Engineer: The surface this binder covers on its target, the Myb/SANT-like domain-containing protein from Antrodiella citrinella, is mostly helical, with a few loop residues joining in. These are the two chains.

Target: MVNTAPSVHIDAFFARHASFNYDPTQPIMQEFRRMTAGWGQKRRQKQMWNLRDAIAEQFNAYYGVDVNSDRAWREICAVLQIYPVPESMTKRKKAVKRLHVNIYDYIEAKRLGEPVKKFKSVGALAGYSYAEEKIFPLAHAKAGGLLKYLLKELSAHTYRSY

Starting binder, 89 residues, which serves as the first reference: NIDELYHMVKEFQNTFAIVMQKDDPSLEELIELLKKAKELIKETKELLEENKDGDPEERENLIAVLKYLQKQAKFLKKQIKEKKEEEAQ

Backbone model:
Amino acid sequence: MVNTAPSVHIDAFFARHASFNYDPTQPIMQEFRRMTAGWGQKRRQKQMWNLRDAIAEQFNAYYGVDVNSDRAWREICAVLQIYPVPESMTKRKKAVKRLHVNIYDYIEAKRLGEPVKKFKSVGALAGYSYAEEKIFPLAHAKAGGLLKYLLKELSAHTYRSY
Amino acid sequence: NIDELYHMVKEFQNTFAIVMQKDDPSLEELIELLKKAKELIKETKELLEENKDGDPEERENLIAVLKYLQKQAKFLKKQIKEKKEEEAQ
Repeated sequence: MVNTAPSVHIDAFFARHASFNYDPTQPIMQEFRRMTAGWGQKRRQKQMWNLRDAIAEQFNAYYGVDVNSDRAWREICAVLQIYPVPESMTKRKKAVKRLHVNIYDYIEAKRLGEPVKKFKSVGALAGYSYAEEKIFPLAHAKAGGLLKYLLKELSAHTYRSY
Repeated sequence: NIDELYHMVKEFQNTFAIVMQKDDPSLEELIELLKKAKELIKETKELLEENKDGDPEERENLIAVLKYLQKQAKFLKKQIKEKKEEEAQ
């Protein structure tokens, strides 16, 4: 997957910061860190929340909110390099559930047409996510049933081994 | 026990994000978050000590969690101090 996809909601988030010279070809968190360099932590935390809302909106723009969308699941499997795409919805969900992928990296893979990084374990995903500040709270999946499903299943580091 | 830690840290992180996006979080909310962060820091340090000779990659993951929690605790302490000063005025 080498073709890029439009990211109007993420672009709009950065565009609201008029003094920042946003480069949409760069990774989201790289640009966020560059934009917020020197900011107080309270302001940065508030804008991180707004960025996550923009990412959620972008996800819903790509895939819709229907957890049973055939098109959405086929496209998600393609981004996750699940080949061939399973013929049944049950098998697609099962194949995705077995992966350990960060949602920020997923969106970047879709945006930039690049392969998504897959982790070998829940621990590896967790460590990476906290070290890179790529944390995506479930609270941002407001009306997005599909995004909510993926946050629970794709980032399953919190649900399985308790 | 490590998997339980990751679960609890994710729950903490979700609550932290909800509270900190508010314009004026309550003192009680901030204190509860700090209390949980301190508990998780203690548990993470105990796991690191218990796995002193463990897999280097697992240790690196736990260190990343510890650094995250310590950063949030430091921030929460500052917010609590500022809010107490405001209420005393």

Engineer: What does that surface offer a binder?

Analyst: Three kinds of ground. One target helix carries polar and positively charged side chains, Q41, K42, Q45 and K46, along with the broad ring of W49. A second stretch is built from very small residues, G123, A126 and G127, with Y130 close by in sequence. Then come I135, P137, L138 and A139, where some backbone is open to hydrogen bonding. The binder meets all this with its helices 1 and 3 and with D23 in a loop. Everything here, structures and outcomes alike, is computed rather than measured, so real binding could turn out differently.

Engineer: Start with Y6→F. Y6 is on the binder's helix 1, and its ring lies against target G123 and A126. Does predicted binding to the target drop?

Analyst: Yes, it is predicted to drop. F6 keeps the contact with G123 but loses the one with A126, and binder N14 loses its hydrogen bond to the backbone of target A139. The edit removes only a hydroxyl, so the tyrosine's polar end probably matters here, though no hydrogen bond from it is modelled. The starting design remains the reference.

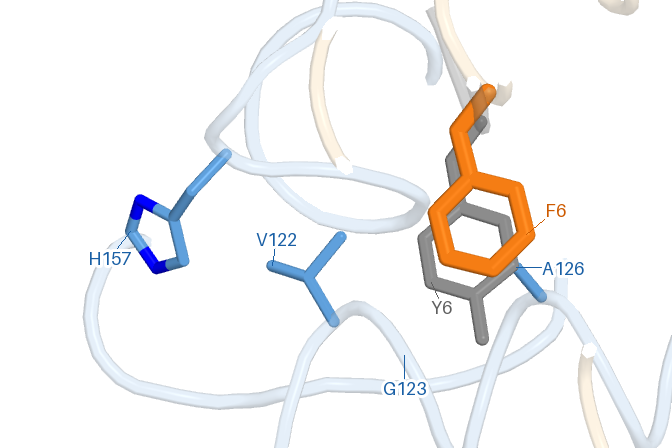
Close-up of Y6→F with target V122, G123, A126 and H157; the old side chain is gray, the new one orange and the target's residues blue. Dashes in these pictures mark polar contacts in a single prediction; the text goes by what most predictions agree on, which may be fewer bonds.

Engineer: Next is K71→A on helix 3. K71 only grazes target Q41. What is the effect on the predicted affinity?

Analyst: Affinity is predicted to decrease. A71 has no lasting contact with the target. Elsewhere, N14 loses its bond to the backbone of A139, and F16 comes away from target Q45. Such a faint contact at position 71 doesn't account for the result by itself, so the cause stays open. The reference is unchanged.

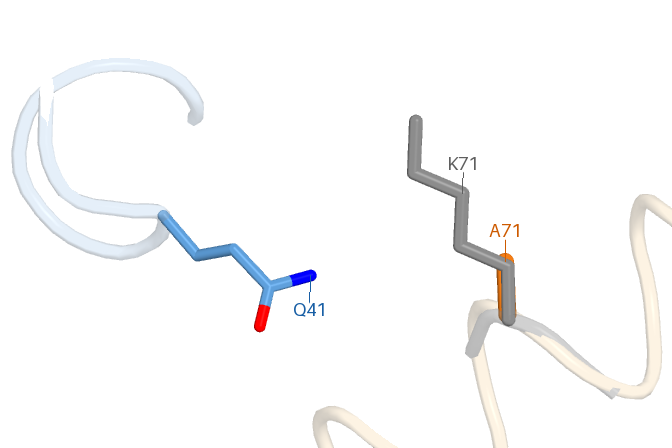
Close-up of K71→A with target Q41.

Engineer: Now N14→A, on helix 1. The N14 side chain hydrogen-bonds to the backbone of target L138 and A139. Will the edit let the binder engage the target more strongly?

Analyst: No, far less strongly, by the prediction. The model no longer settles on a dependable placement for the binder, so there are no new contacts to read. Alanine's side chain can't form hydrogen bonds, which likely leaves that stretch of target backbone unsatisfied. The reference keeps N14.

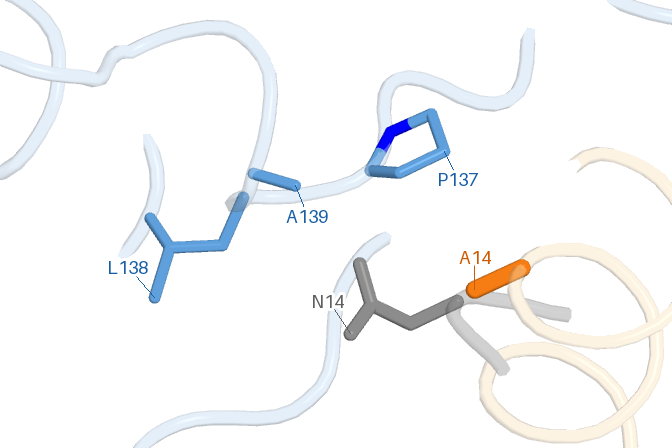
Close-up of N14→A with target P137, L138 and A139.

Engineer: D23→Q is in the loop after helix 1, where D23 forms a salt bridge with target K46. Any predicted binding benefit?

Analyst: None. It's a predicted liability. Q23 holds no steady contact with the target. The design also loses N14's bond to the backbone of A139, I18's contact with A139 and F75's contact with K42. Glutamine is polar but uncharged, so it can't replace the salt bridge, and that is the likeliest root of the loss. The reference keeps D23.

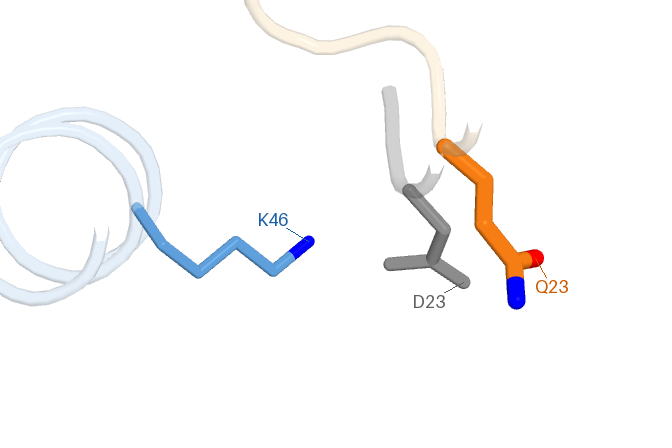
Close-up of D23→Q with target K46.

Engineer: Back to position 14, this time with N14→E. The asparagine still bonds to the backbone of L138 and A139 in the reference. Would the complex be more or less stable?

Analyst: More stable, as predicted. The E14 side chain rests against target P137 and L138 and hydrogen-bonds to the backbone of L138, while the bond to A139 is no longer seen. Glutamate is longer than asparagine and still polar, so it can plausibly add contact without giving up hydrogen bonding. This design becomes the reference.

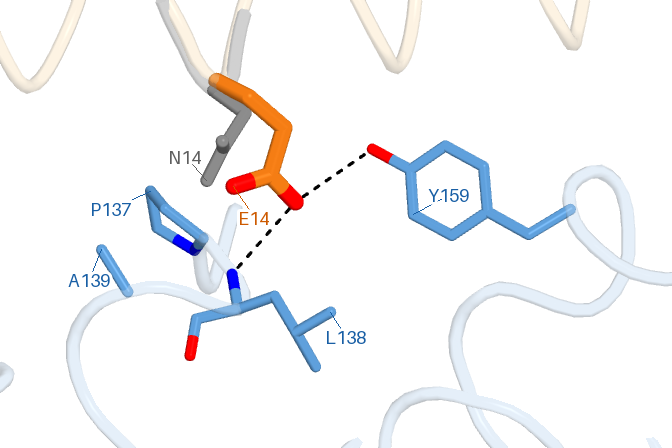
Close-up of N14→E with target P137, L138, A139 and Y159.

Engineer: On that new reference, take E11→V, also on helix 1. E11 just brushes target Y159. Does predicted binding drop?

Analyst: No, it is predicted to hold steady. V11 has no steady contact with the target, and I18 loses its touch on A139. E11 contributes so little contact that swapping its charge for a small greasy side chain seems to cost nothing noticeable. The edit isn't carried forward.

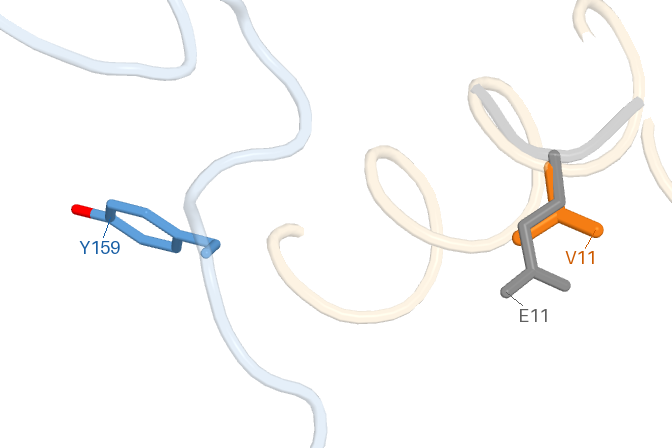
Close-up of E11→V with target Y159.

Engineer: N61→D is on helix 3. The N61 side chain hydrogen-bonds to the backbone of target G123 and lies against G123 and G127. What happens to the predicted affinity?

Analyst: It is predicted to decrease sharply. As with N14→A, the model finds no placement it can rely on, so no new contacts can be described. Aspartate is nearly the same size as asparagine but brings a negative charge in place of a neutral amide, so the charge is the likely problem. The reference keeps N61.

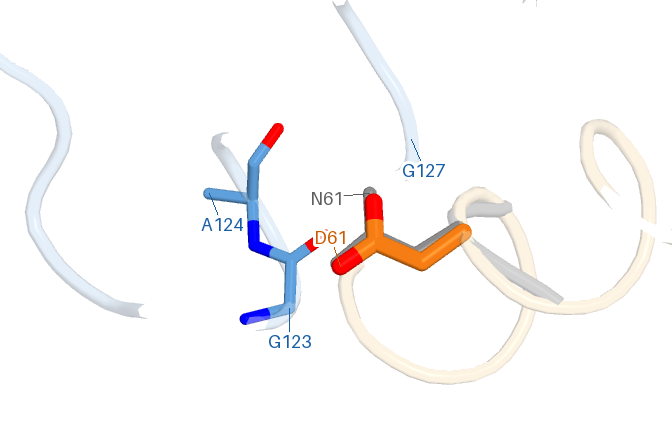
Close-up of N61→D, the variant laid onto the earlier design's pose, with target G123, A124 and G127.

Engineer: K10→S returns to helix 1. K10 makes only glancing contact with target Y130 and T158. Will the edit let the binder engage the target more strongly?

Analyst: Yes, more strongly, by the prediction. The S10 side chain hydrogen-bonds to the backbone of target T158 and sits against that residue. Elsewhere, H7 now meets R160, and E14 gains a bond to the backbone of A139. A short, uncharged side chain may suit this close spot better than a long charged one, though the gains elsewhere could share the credit. The design carrying both N14→E and K10→S is now the reference.

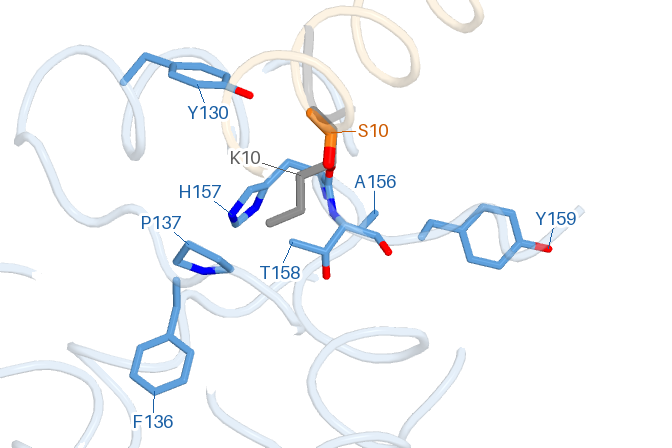
Close-up of K10→S with target Y130, F136, P137, A156, H157, T158 and Y159.

Engineer: E4→N sits near the start of helix 1, where E4 has no steady contact with the target. Any predicted binding benefit?

Analyst: No benefit and no harm is predicted. N4 finds no steady contact either. Removing a charge that isn't engaged with the target would be expected to change little. The reference stands.

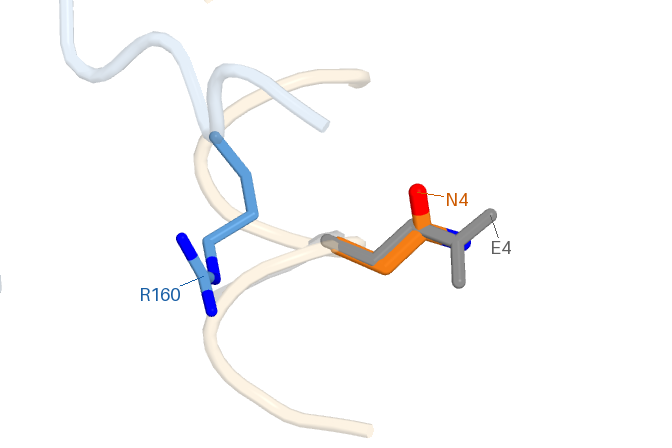
Close-up of E4→N with target R160.

Engineer: H7→Q is next, on the same helix. In the present reference, H7 lies against target R160. Would the complex be more or less stable?

Analyst: About equally stable, as predicted. Q7 lets go of R160 and merely skims Y159. The histidine's contact with R160 therefore seems to contribute little. H7 stays in the reference.

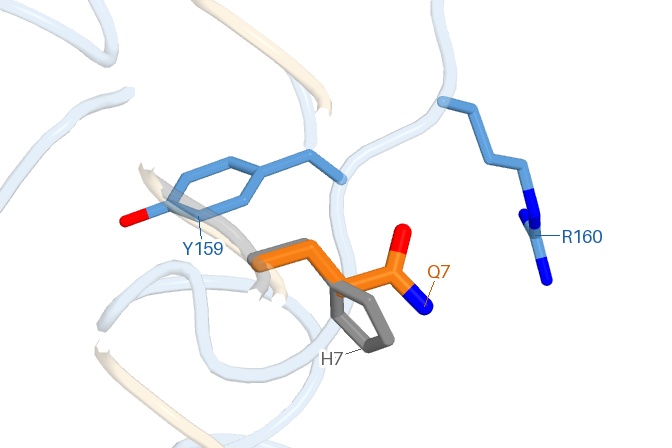
Close-up of H7→Q with target Y159 and R160.

Engineer: F16→I, further along helix 1, replaces a ring that rests on target Q45. Does predicted binding drop?

Analyst: No, it is predicted to hold steady. I16 has no steady contact with the target, and H7 loses R160 as well. Isoleucine is still hydrophobic but smaller and not aromatic, so the ring's hold on Q45 appears to be dispensable. The reference is unchanged.

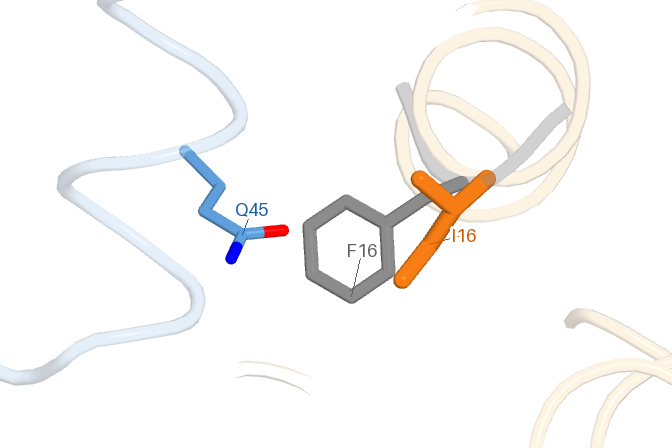
Close-up of F16→I with target Q45.

Engineer: Q13→H is one turn earlier on helix 1. In the reference, Q13 touches target I135. What is the effect on the predicted affinity?

Analyst: Affinity is predicted to increase. H13 covers both I135 and P137. The backbone of S10 gains a hydrogen bond to target Y130, while Y68 gives up its contact with I135. The flat histidine ring probably suits these two nonpolar residues better than glutamine's flexible chain does. The reference now carries N14→E, K10→S and Q13→H.

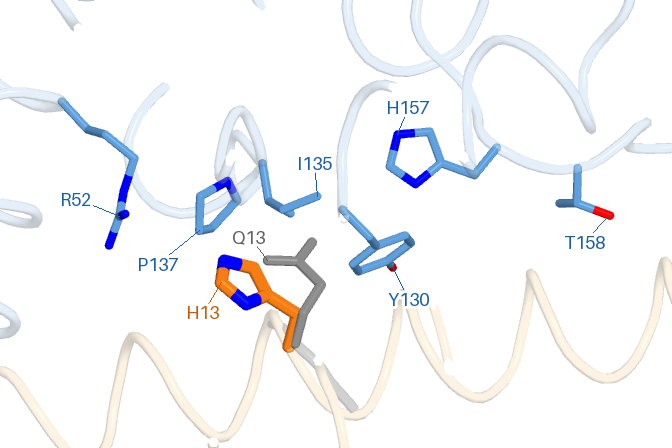
Close-up of Q13→H with target R52, Y130, I135, P137, H157 and T158.

Engineer: Q21→N is near the end of helix 1, where Q21 rests on target W49. Will the edit let the binder engage the target more strongly?

Analyst: No, about as strongly, by the prediction. N21 keeps W49, its backbone hydrogen-bonds to target K46, and H7 now touches Y159. Asparagine is shorter but carries the same amide group, which may be why so little changes. Q21 stays.

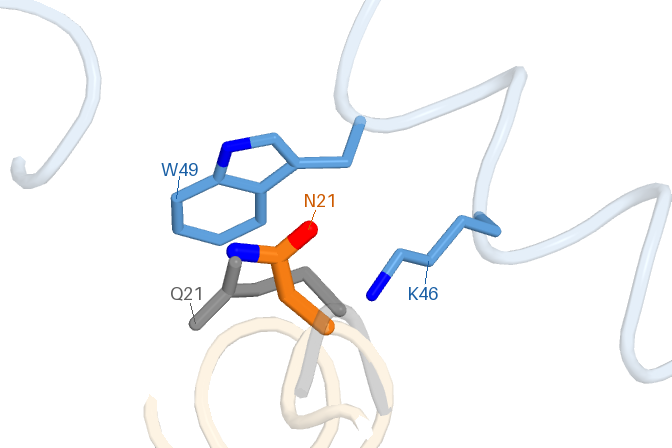
Close-up of Q21→N with target K46 and W49.

Engineer: N51→Y is on helix 2, away from any steady contact with the target. Any predicted binding benefit?

Analyst: No benefit and no harm is predicted. Y51 doesn't reach the target either, so even a large aromatic side chain has nothing there to work on. The reference stands.

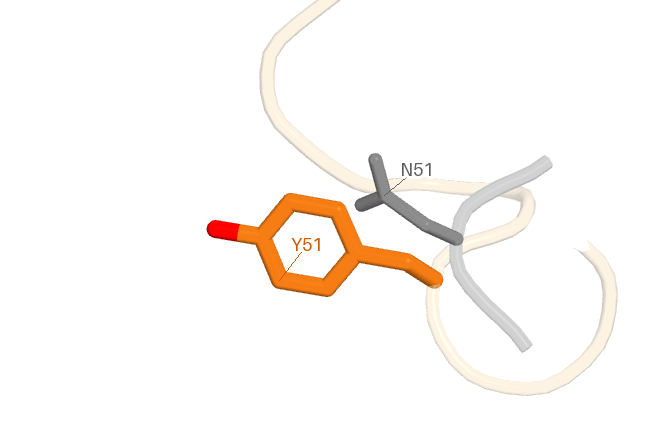
Close-up of N51→Y, with no target residue close enough to be drawn.

Engineer: Position 21 again, now with Q21→L. The glutamine still lies against W49. Would the complex be more or less stable?

Analyst: Less stable, as predicted. L21 keeps the contact with W49, so the contacts don't explain the loss. Leucine is close to glutamine in size but has no polar group. Since asparagine is tolerated here, the amide's polarity may be what counts. The reference keeps Q21.

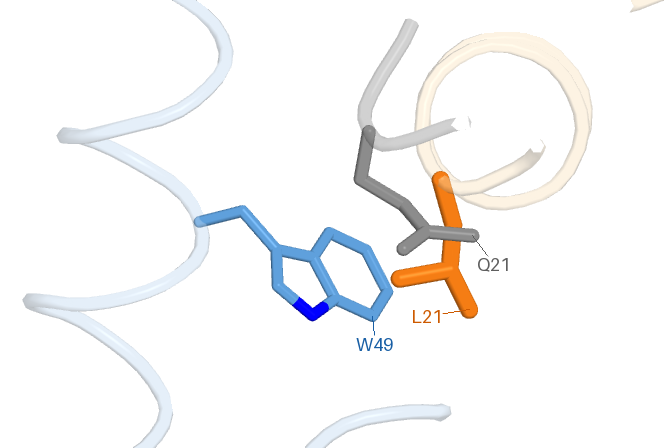
Close-up of Q21→L with target W49.

Engineer: I2→L, at the very start of helix 1, changes a residue with no steady contact with the target. Does predicted binding drop?

Analyst: No, it is predicted to hold steady. L2 makes no steady contact either, and one hydrophobic side chain simply replaces another of the same size. The reference is unchanged.

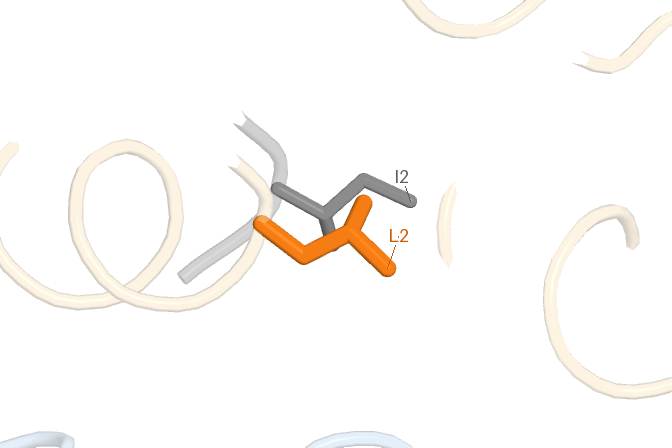
Close-up of I2→L, with no target residue close enough to be drawn.

Engineer: And M20→T, on helix 1, where M20 lightly touches target Q45. What happens to the predicted affinity?

Analyst: No discernible effect is predicted. T20 touches Q45 just as lightly, and the backbone of Q21 gains a hydrogen bond to K46. With so slight a contact at stake, a smaller, more polar side chain makes no visible difference. The edit isn't carried forward.

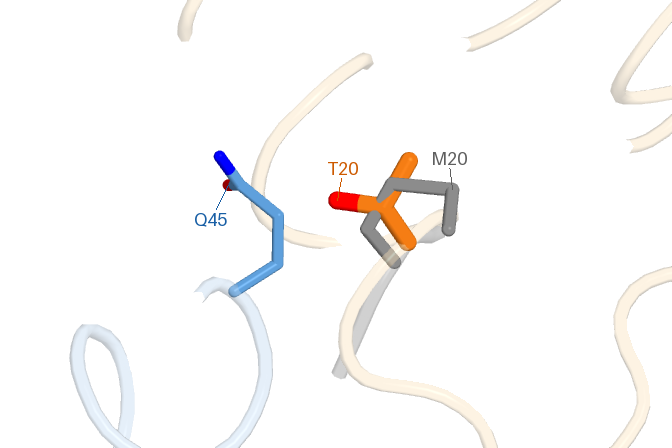
Close-up of M20→T with target Q45.

Engineer: Which design stands as the overall best, then?

Analyst: The reference with K10→S, Q13→H and N14→E, which is predicted to bind far better than the starting design.

Final binder: NIDELYHMVSEFHETFAIVMQKDDPSLEELIELLKKAKELIKETKELLEENKDGDPEERENLIAVLKYLQKQAKFLKKQIKEKKEEEAQ

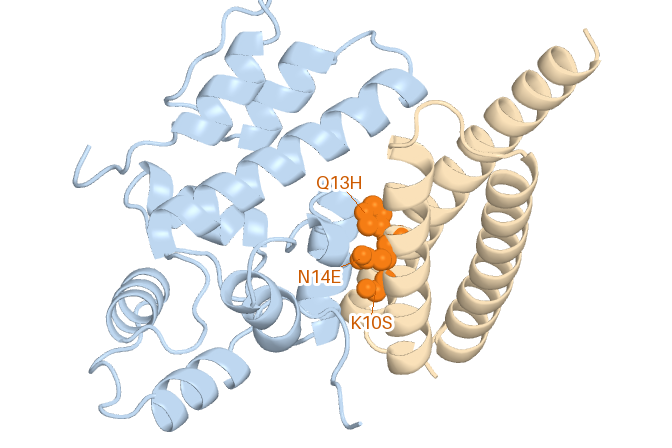
The whole final complex, with the target pale blue, the binder pale orange and the side chains that differ from the start shown as orange spheres.

Engineer: So what does this target want from a binder?

Analyst: The predictions favor a helix 1 that treats the stretch from I135 to A139 with care. Position 14 wants a side chain that can hydrogen-bond to the target's backbone: glutamate does better than asparagine, and alanine fails badly. Position 13 favors histidine over glutamine against I135 and P137. Position 10 favors small, uncharged serine over lysine, though its direct contact with T158 is absent from the final interface, so the reason is less certain.

On helix 3, position 61 calls for a neutral asparagine beside G123 and G127, and a negative charge there is to be avoided. Near K46 the reverse holds, since the aspartate at position 23 is worth keeping. Tyrosine is favored over phenylalanine at position 6, and an amide over leucine at position 21. K71 is also best kept, for reasons the contacts leave unclear.

Engineer: And the rest of the binder?

Analyst: The edits tried at positions 2, 4, 7, 11, 16, 20 and 51 make little predicted difference, so effort is better spent elsewhere. V9, A17, I18, A64, V65, Y68 and F75 supply much of the remaining contact, but none of them is varied here, so their importance is only inferred. Above all, a kept contact is no guarantee, as Q21→L shows, and a lost one isn't always costly, as F16→I shows.